# Fitting a nanobody to a sigma-70-like protein

The target, a sigma-70-like protein from Dinghuibacter (possibly just one domain of it), poses a problem of mixed chemistry. Its helical site sets greasy and aromatic side chains beside charged ones, so a binder must cover the oily surface without leaving a buried charge unpaired.

Target sequence: MHAIDLEPCVPGEIAADLDLIKRLQRKDLLAYRELIERYYSFVYMMALTLHRDETVADQYVLELFTHAWNHASGMTARGSLRSYFFKLIYAKYQRYVSMLPTIKEMV

Starting nanobody: QVQLVESGGGLVQPGGSLRLSCAASRSLSRVNENGWYRQAPGKERESVASHLFGILTIYADSVKGRFTISRDNAKNTVYLQMNSLKPEDTAVYYCTTFNFRKKHTSWGQGTQVTVSS

All structures and outcomes here are computed from models of the interface, not measured. Residues are numbered sequentially along each chain rather than by an antibody scheme. Every swap is made in the nanobody, on the best design so far, and compared with that design.

## Step 1

Problem: Serine 29 to threonine in CDR1 comes with phenylalanine 98 to valine in CDR3. Ser29 only grazes the target's Asp58, and Phe98 its Arg33. What happens to predicted binding?

Solution: It is reduced, and the starting design stays. The model cannot place the variant with confidence. Such faint original contacts do not explain the loss, and neither swap can be singled out.

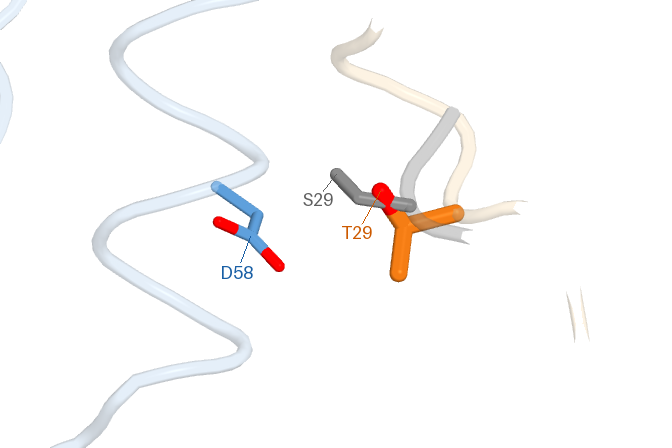
Serine 29 to threonine near the target's Asp58, with the old side chain gray, the new one orange and the target's residues blue. Throughout, dashed lines are the polar contacts of just the one model drawn; the discussion ignores those that don't recur across predictions.

## Step 2

Problem: The swap is leucine 52 to phenylalanine in CDR2, where Leu52 rests against the target's Tyr32 and Ile36. How does a ring fare here?

Solution: The variant is predicted to bind far more tightly and becomes the best design so far. Phe52 keeps the old contacts and adds the target's Leu29 and Arg33. The pose shifts: the binder's Ile55 reaches the target's Leu62, and Ile58 its Tyr32 and Trp69, while the binder's Val31 loses its packing. The broad ring probably covers this patch more fully than leucine can.

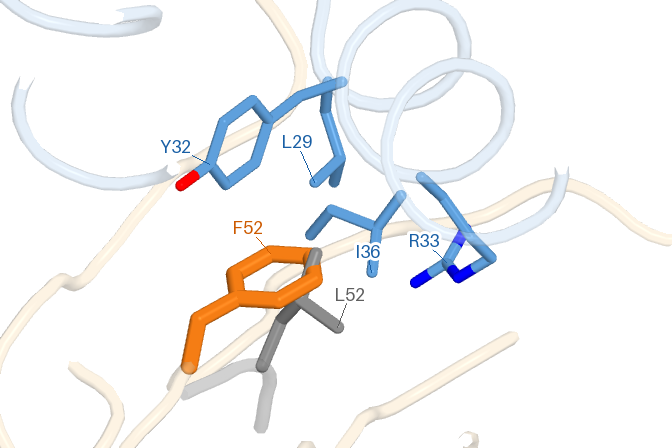
Leucine 52 to phenylalanine among the target's Leu29, Tyr32, Arg33 and Ile36.

## Step 3

Problem: Leucine 56 to tyrosine in CDR2 is paired with phenylalanine 100 to leucine in CDR3. Leu56 touches the target's Tyr32 and Trp69, and Phe100 its Arg33, Ile36, Glu37 and Tyr40. What follows?

Solution: The modelled interaction gets much weaker, so both swaps are dropped. No reliable pose emerges. Tyrosine may crowd the target's aromatic residues, or leucine may cover too little of the surface under Phe100.

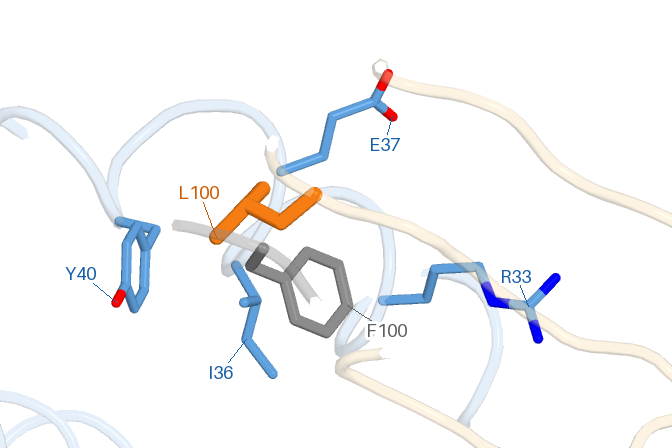
Phenylalanine 100 to leucine beside the target's Arg33, Ile36, Glu37 and Tyr40.

## Step 4

Problem: CDR2 receives leucine 56 to phenylalanine and isoleucine 58 to threonine. Both original residues contact the target's Tyr32 and Trp69, and Ile58 also meets its Leu29. Will this help or hurt?

Solution: It is expected to hurt badly and is not kept. The binder's placement becomes uncertain. A ring at 56 may be too bulky, or threonine's hydroxyl may suit the greasy surroundings poorly.

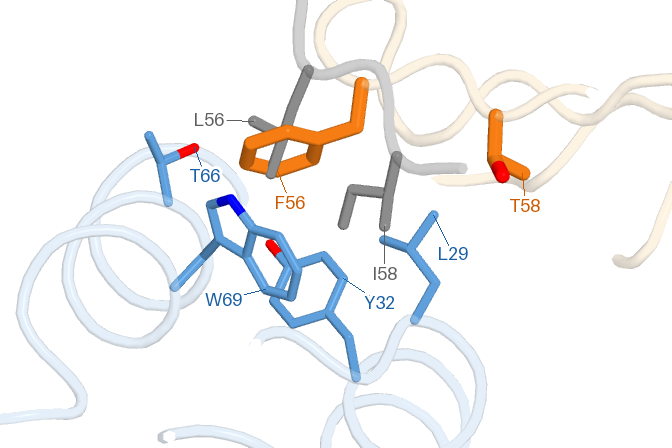
Leucine 56 to phenylalanine and isoleucine 58 to threonine near the target's Leu29, Tyr32, Thr66 and Trp69.

## Step 5

Problem: The same residues, lying against the target's Leu29, Tyr32 and Trp69, now change by leucine 56 to valine and isoleucine 58 to alanine. What is the effect?

Solution: Predicted binding is greatly improved, and both swaps carry forward. Val56 keeps the target's Tyr32 and Trp69 and adds Thr66, while Ala58 keeps Leu29 and Trp69. The binder's Phe52 gives up the target's Leu29. Smaller nonpolar side chains may let the loop sit more snugly, though the credit belongs to the pair.

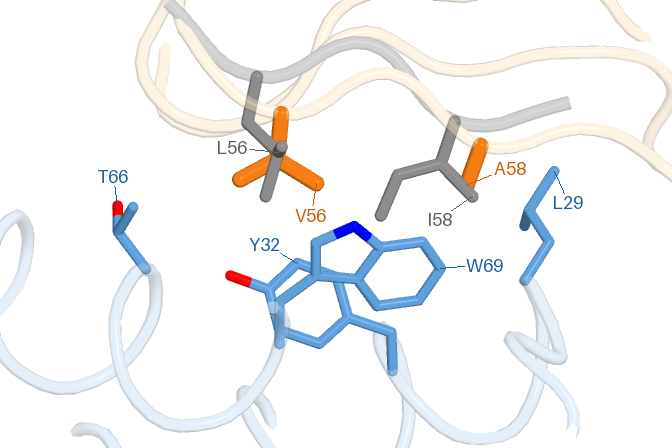
Leucine 56 to valine and isoleucine 58 to alanine near the target's Leu29, Tyr32, Thr66 and Trp69.

## Step 6

Problem: Asparagine 32 to tyrosine in CDR1 accompanies phenylalanine 53 to leucine in CDR2. Asn32 brushes the target's Tyr40, while Phe53 nestles among its Ile36, Val61, Leu62 and Phe65. How does the variant compare?

Solution: It is expected to be a much weaker binder and is set aside. The model finds no convincing pose. Leucine may underfill the hydrophobic cluster, although the added tyrosine could also interfere.

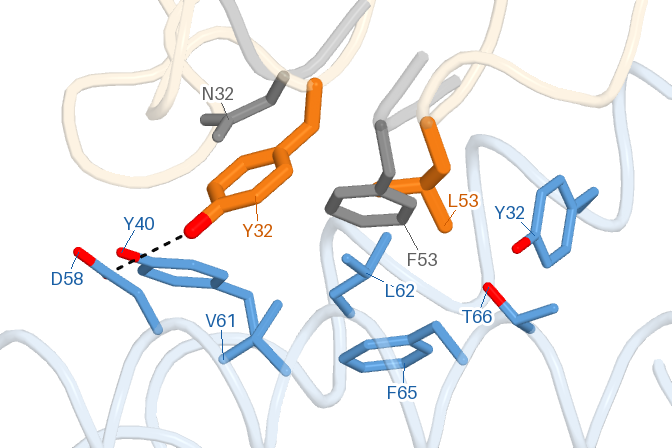
Phenylalanine 53 to leucine and asparagine 32 to tyrosine near the target's Tyr40, Val61, Leu62 and Phe65.

## Step 7

Problem: The swap is serine 50 to tyrosine in CDR2. Ser50 touches the target's Leu29 and hydrogen-bonds to its Arg33. What does a different hydroxyl-bearing residue do?

Solution: Predicted binding is sharply reduced, so serine stays. No dependable pose is found. Tyrosine holds its hydroxyl much farther from the backbone, and probably neither fits the space nor preserves the hydrogen bond.

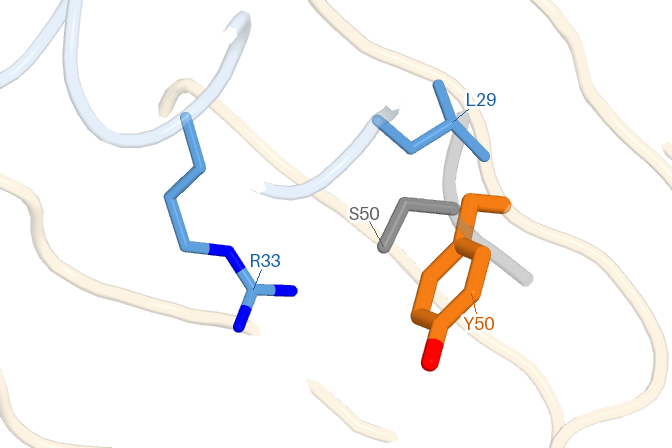
Serine 50 to tyrosine beside the target's Leu29 and Arg33.

## Step 8

Problem: Glutamate 33 to aspartate in CDR1 joins phenylalanine 100 to tryptophan. Glu33 forms a salt bridge with the target's Arg33, and Phe100 spans its Arg33, Ile36, Glu37 and Tyr40. What results?

Solution: The modelled interaction gets far weaker, and the pair is discarded. Asp33 only skims the target's Arg33, Trp100 no longer packs against it, and the binder's Ser47 loses its hydrogen bond to it. A new salt bridge from the binder's Arg101 to the target's Asp58 does not compensate. Aspartate is plausibly too short, but tryptophan may share the blame.

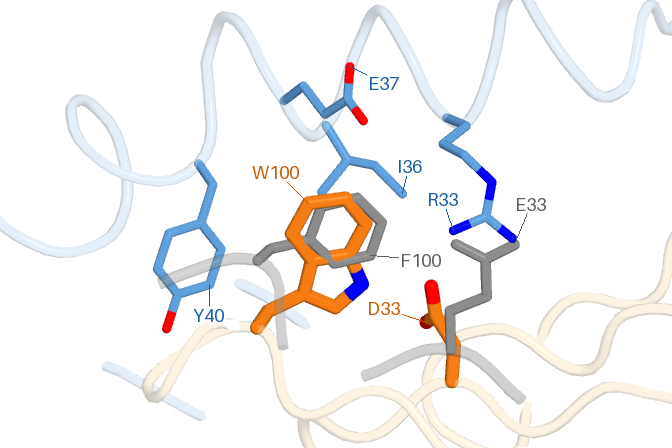
Phenylalanine 100 to tryptophan and glutamate 33 to aspartate near the target's Arg33, Ile36, Glu37 and Tyr40.

## Step 9

Problem: The swap is isoleucine 55 to phenylalanine in CDR2, where Ile55 leans on the target's Leu62. How does the interface respond?

Solution: The variant is predicted to bind more weakly, so isoleucine remains. Phe55 still touches only the target's Leu62. The binder's Val31 and Arg101 pick up the target's Asp58, but Phe100 loses its Arg33. The extra bulk may nudge the binder off a better fit.

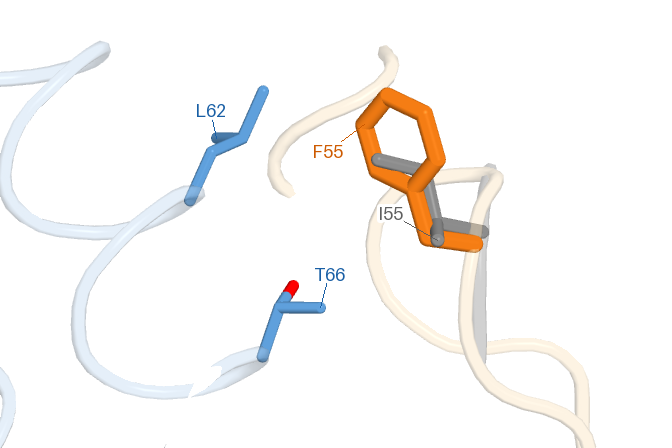
Isoleucine 55 to phenylalanine beside the target's Leu62 and Thr66.

## Step 10

Problem: CDR2 receives alanine 58 to glycine and tyrosine 59 to aspartate. Ala58 contacts the target's Leu29 and Trp69, while Tyr59 just brushes Leu29. What do these smaller residues do?

Solution: They are expected to hurt greatly and are not retained. Both only graze the target's Leu29, and the binder's framework residues Tyr37 and Ser47 lose their hydrogen bonds to the target's Arg33. Glycine may remove useful packing and loosen the loop, or the new charge may disturb it.

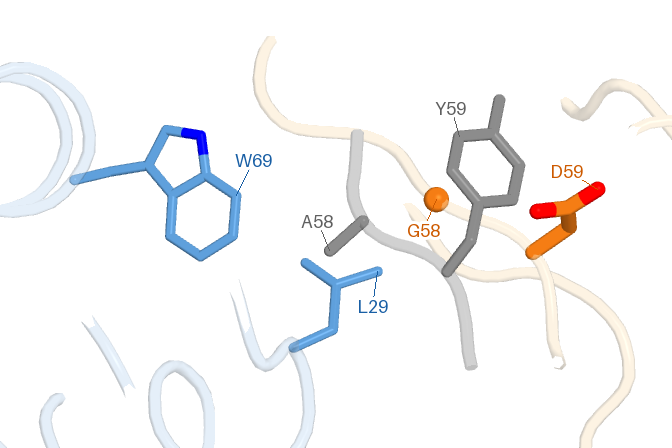
Alanine 58 to glycine and tyrosine 59 to aspartate near the target's Leu29 and Trp69.

## Step 11

Problem: Phenylalanine 52 to isoleucine comes with phenylalanine 100 to alanine. Both rings contact the target's Arg33 and Ile36, with Phe52 also on its Tyr32 and Phe100 on its Glu37 and Tyr40. What is predicted?

Solution: Predicted binding is heavily reduced, and both rings stay. The variant has no trustworthy pose. Removing so much packing surface is the likely cause, though each swap's share is unknown.

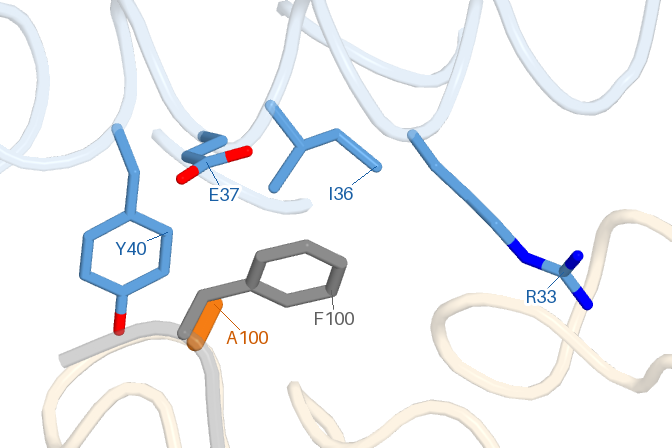
Phenylalanine 100 to alanine beside the target's Arg33, Ile36, Glu37 and Tyr40.

## Step 12

Problem: The swap is asparagine 99 to aspartate in CDR3. Asn99 makes no lasting contact with the target. What does a negative charge do here?

Solution: Predicted binding is essentially unchanged, and the best design so far stands. Asp99 also stays clear of the target, so its charge presumably has little to act on.

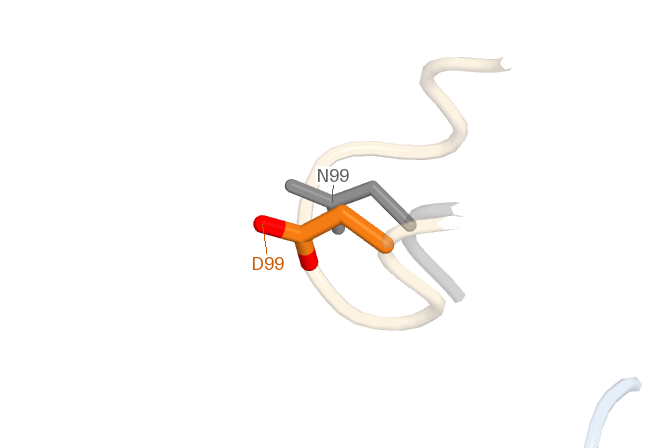
Asparagine 99 to aspartate, with no target residue close enough to be drawn.

## Step 13

Problem: The swap is lysine 103 to glutamate in CDR3, where Lys103 lightly touches the target's Glu37. How does reversing the charge play out?

Solution: The modelled interaction stays about the same, and lysine is kept. Glu103 has no persistent target contact, which suggests that the original touch contributes little.

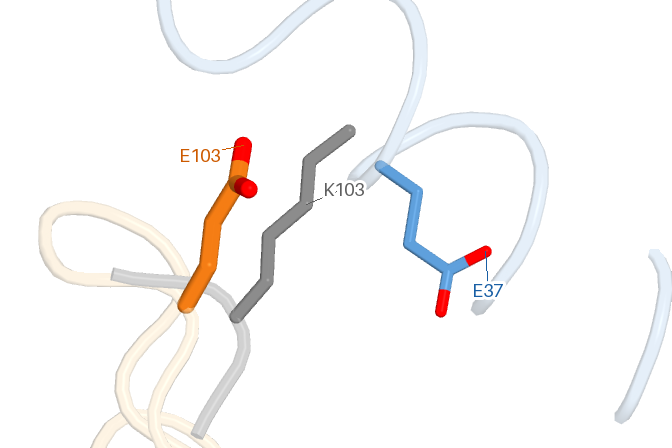
Lysine 103 to glutamate near the target's Glu37.

## Step 14

Problem: The swap is glutamate 33 to serine. Glu33 lies along the target's Arg33 and pairs with its charge. What happens with a small, neutral residue?

Solution: The variant is predicted to bind far more weakly, so glutamate stays. Ser33 has no stable target contact, and the binder's Tyr37, Ser47 and Phe100 all lose their hold on the target's Arg33. Glutamate probably both balances that charge and positions the arginine for its other partners.

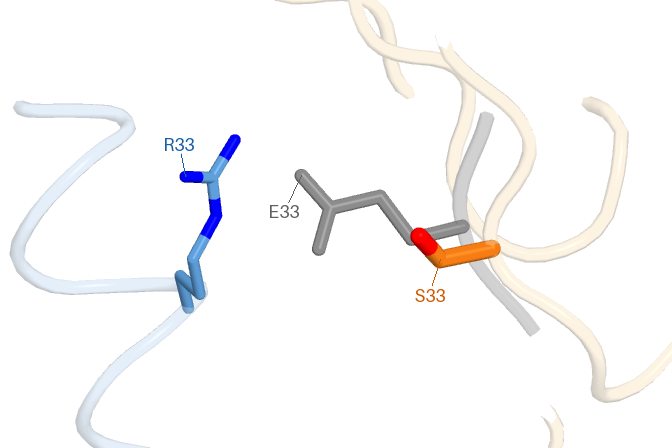
Glutamate 33 to serine beside the target's Arg33.

## Step 15

Problem: Glutamate 33 to serine is combined with phenylalanine 100 to leucine. Both original residues meet the target's Arg33, and Phe100 also covers its Ile36, Glu37 and Tyr40. How does the combination fare?

Solution: It is expected to be a much weaker binder and is dropped. The model cannot settle on a pose. Serine alone already gives a large predicted loss, so this says little about leucine beyond its failure to compensate.

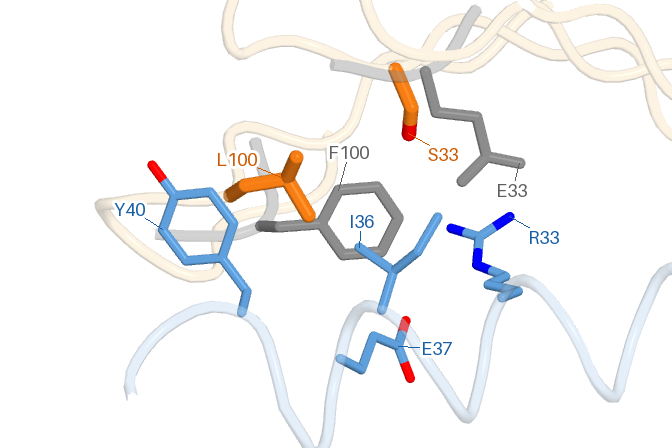
Phenylalanine 100 to leucine and glutamate 33 to serine near the target's Arg33, Ile36, Glu37 and Tyr40.

## Step 16

Problem: Phenylalanine 52 to asparagine is paired with tyrosine 59 to phenylalanine. Phe52 sits on the target's Tyr32, Arg33 and Ile36, while Tyr59 grazes its Leu29. What is the outcome?

Solution: The modelled interaction gets much weaker, and neither swap is kept. Asn52 retains only the target's Ile36, and Phe59 has no lasting contact. The pose shifts, giving the binder's Val31 more packing but breaking the hydrogen bonds from its Tyr37 and Ser47 to the target's Arg33. A small polar amide is probably a poor substitute for the ring, though the swap at 59 may contribute.

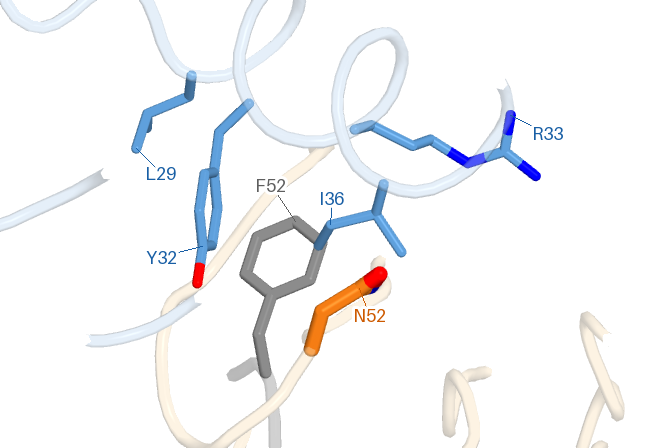
Phenylalanine 52 to asparagine among the target's Leu29, Tyr32, Arg33 and Ile36.

## What this target wants

The best design overall comes from step 5 and carries leucine 52 to phenylalanine, leucine 56 to valine and isoleucine 58 to alanine. It is predicted to bind far more tightly than the starting nanobody, with a confidently modelled interface.

Final sequence: QVQLVESGGGLVQPGGSLRLSCAASRSLSRVNENGWYRQAPGKERESVASHFFGIVTAYADSVKGRFTISRDNAKNTVYLQMNSLKPEDTAVYYCTTFNFRKKHTSWGQGTQVTVSS

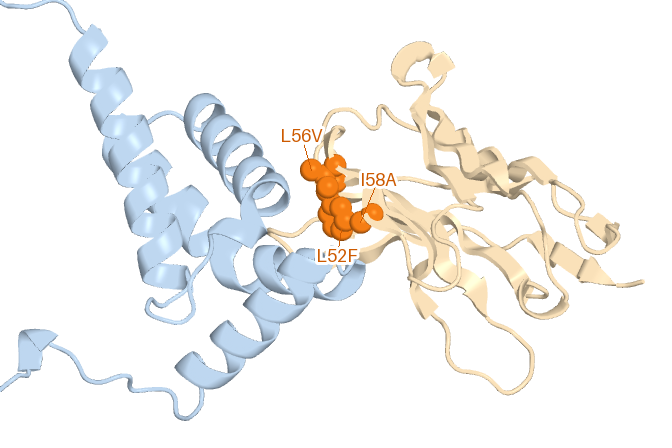
The final complex, with the target pale blue, the binder pale orange and the side chains that differ from the start as orange spheres.

The predictions favor surrounding the target's Arg33 with partners: a salt bridge from the binder's Glu33 and hydrogen bonds from its Tyr37, Ser47 and Ser50. They also favor phenylalanine at binder position 52, over the target's Tyr32, Arg33 and Ile36. The binder's Phe53 fills the hydrophobic cluster around the target's Phe65, and its Phe100 and Arg101 cover the target's Tyr40 region, although the first two are swapped only in pairs and Arg101 is never swapped.

Elsewhere in CDR2, the predictions favor modest nonpolar side chains: Ile55 against the target's Leu62, and Val56 with Ala58 against its Trp69. Binder positions 99 and 103 appear to tolerate a negative charge. The predictions argue against rings at 50 and 55 and against losing the glutamate at 33. On the less certain evidence of paired swaps, they also discourage rings at 56, glycine or threonine at 58, and replacing Phe52, Phe53 or Phe100.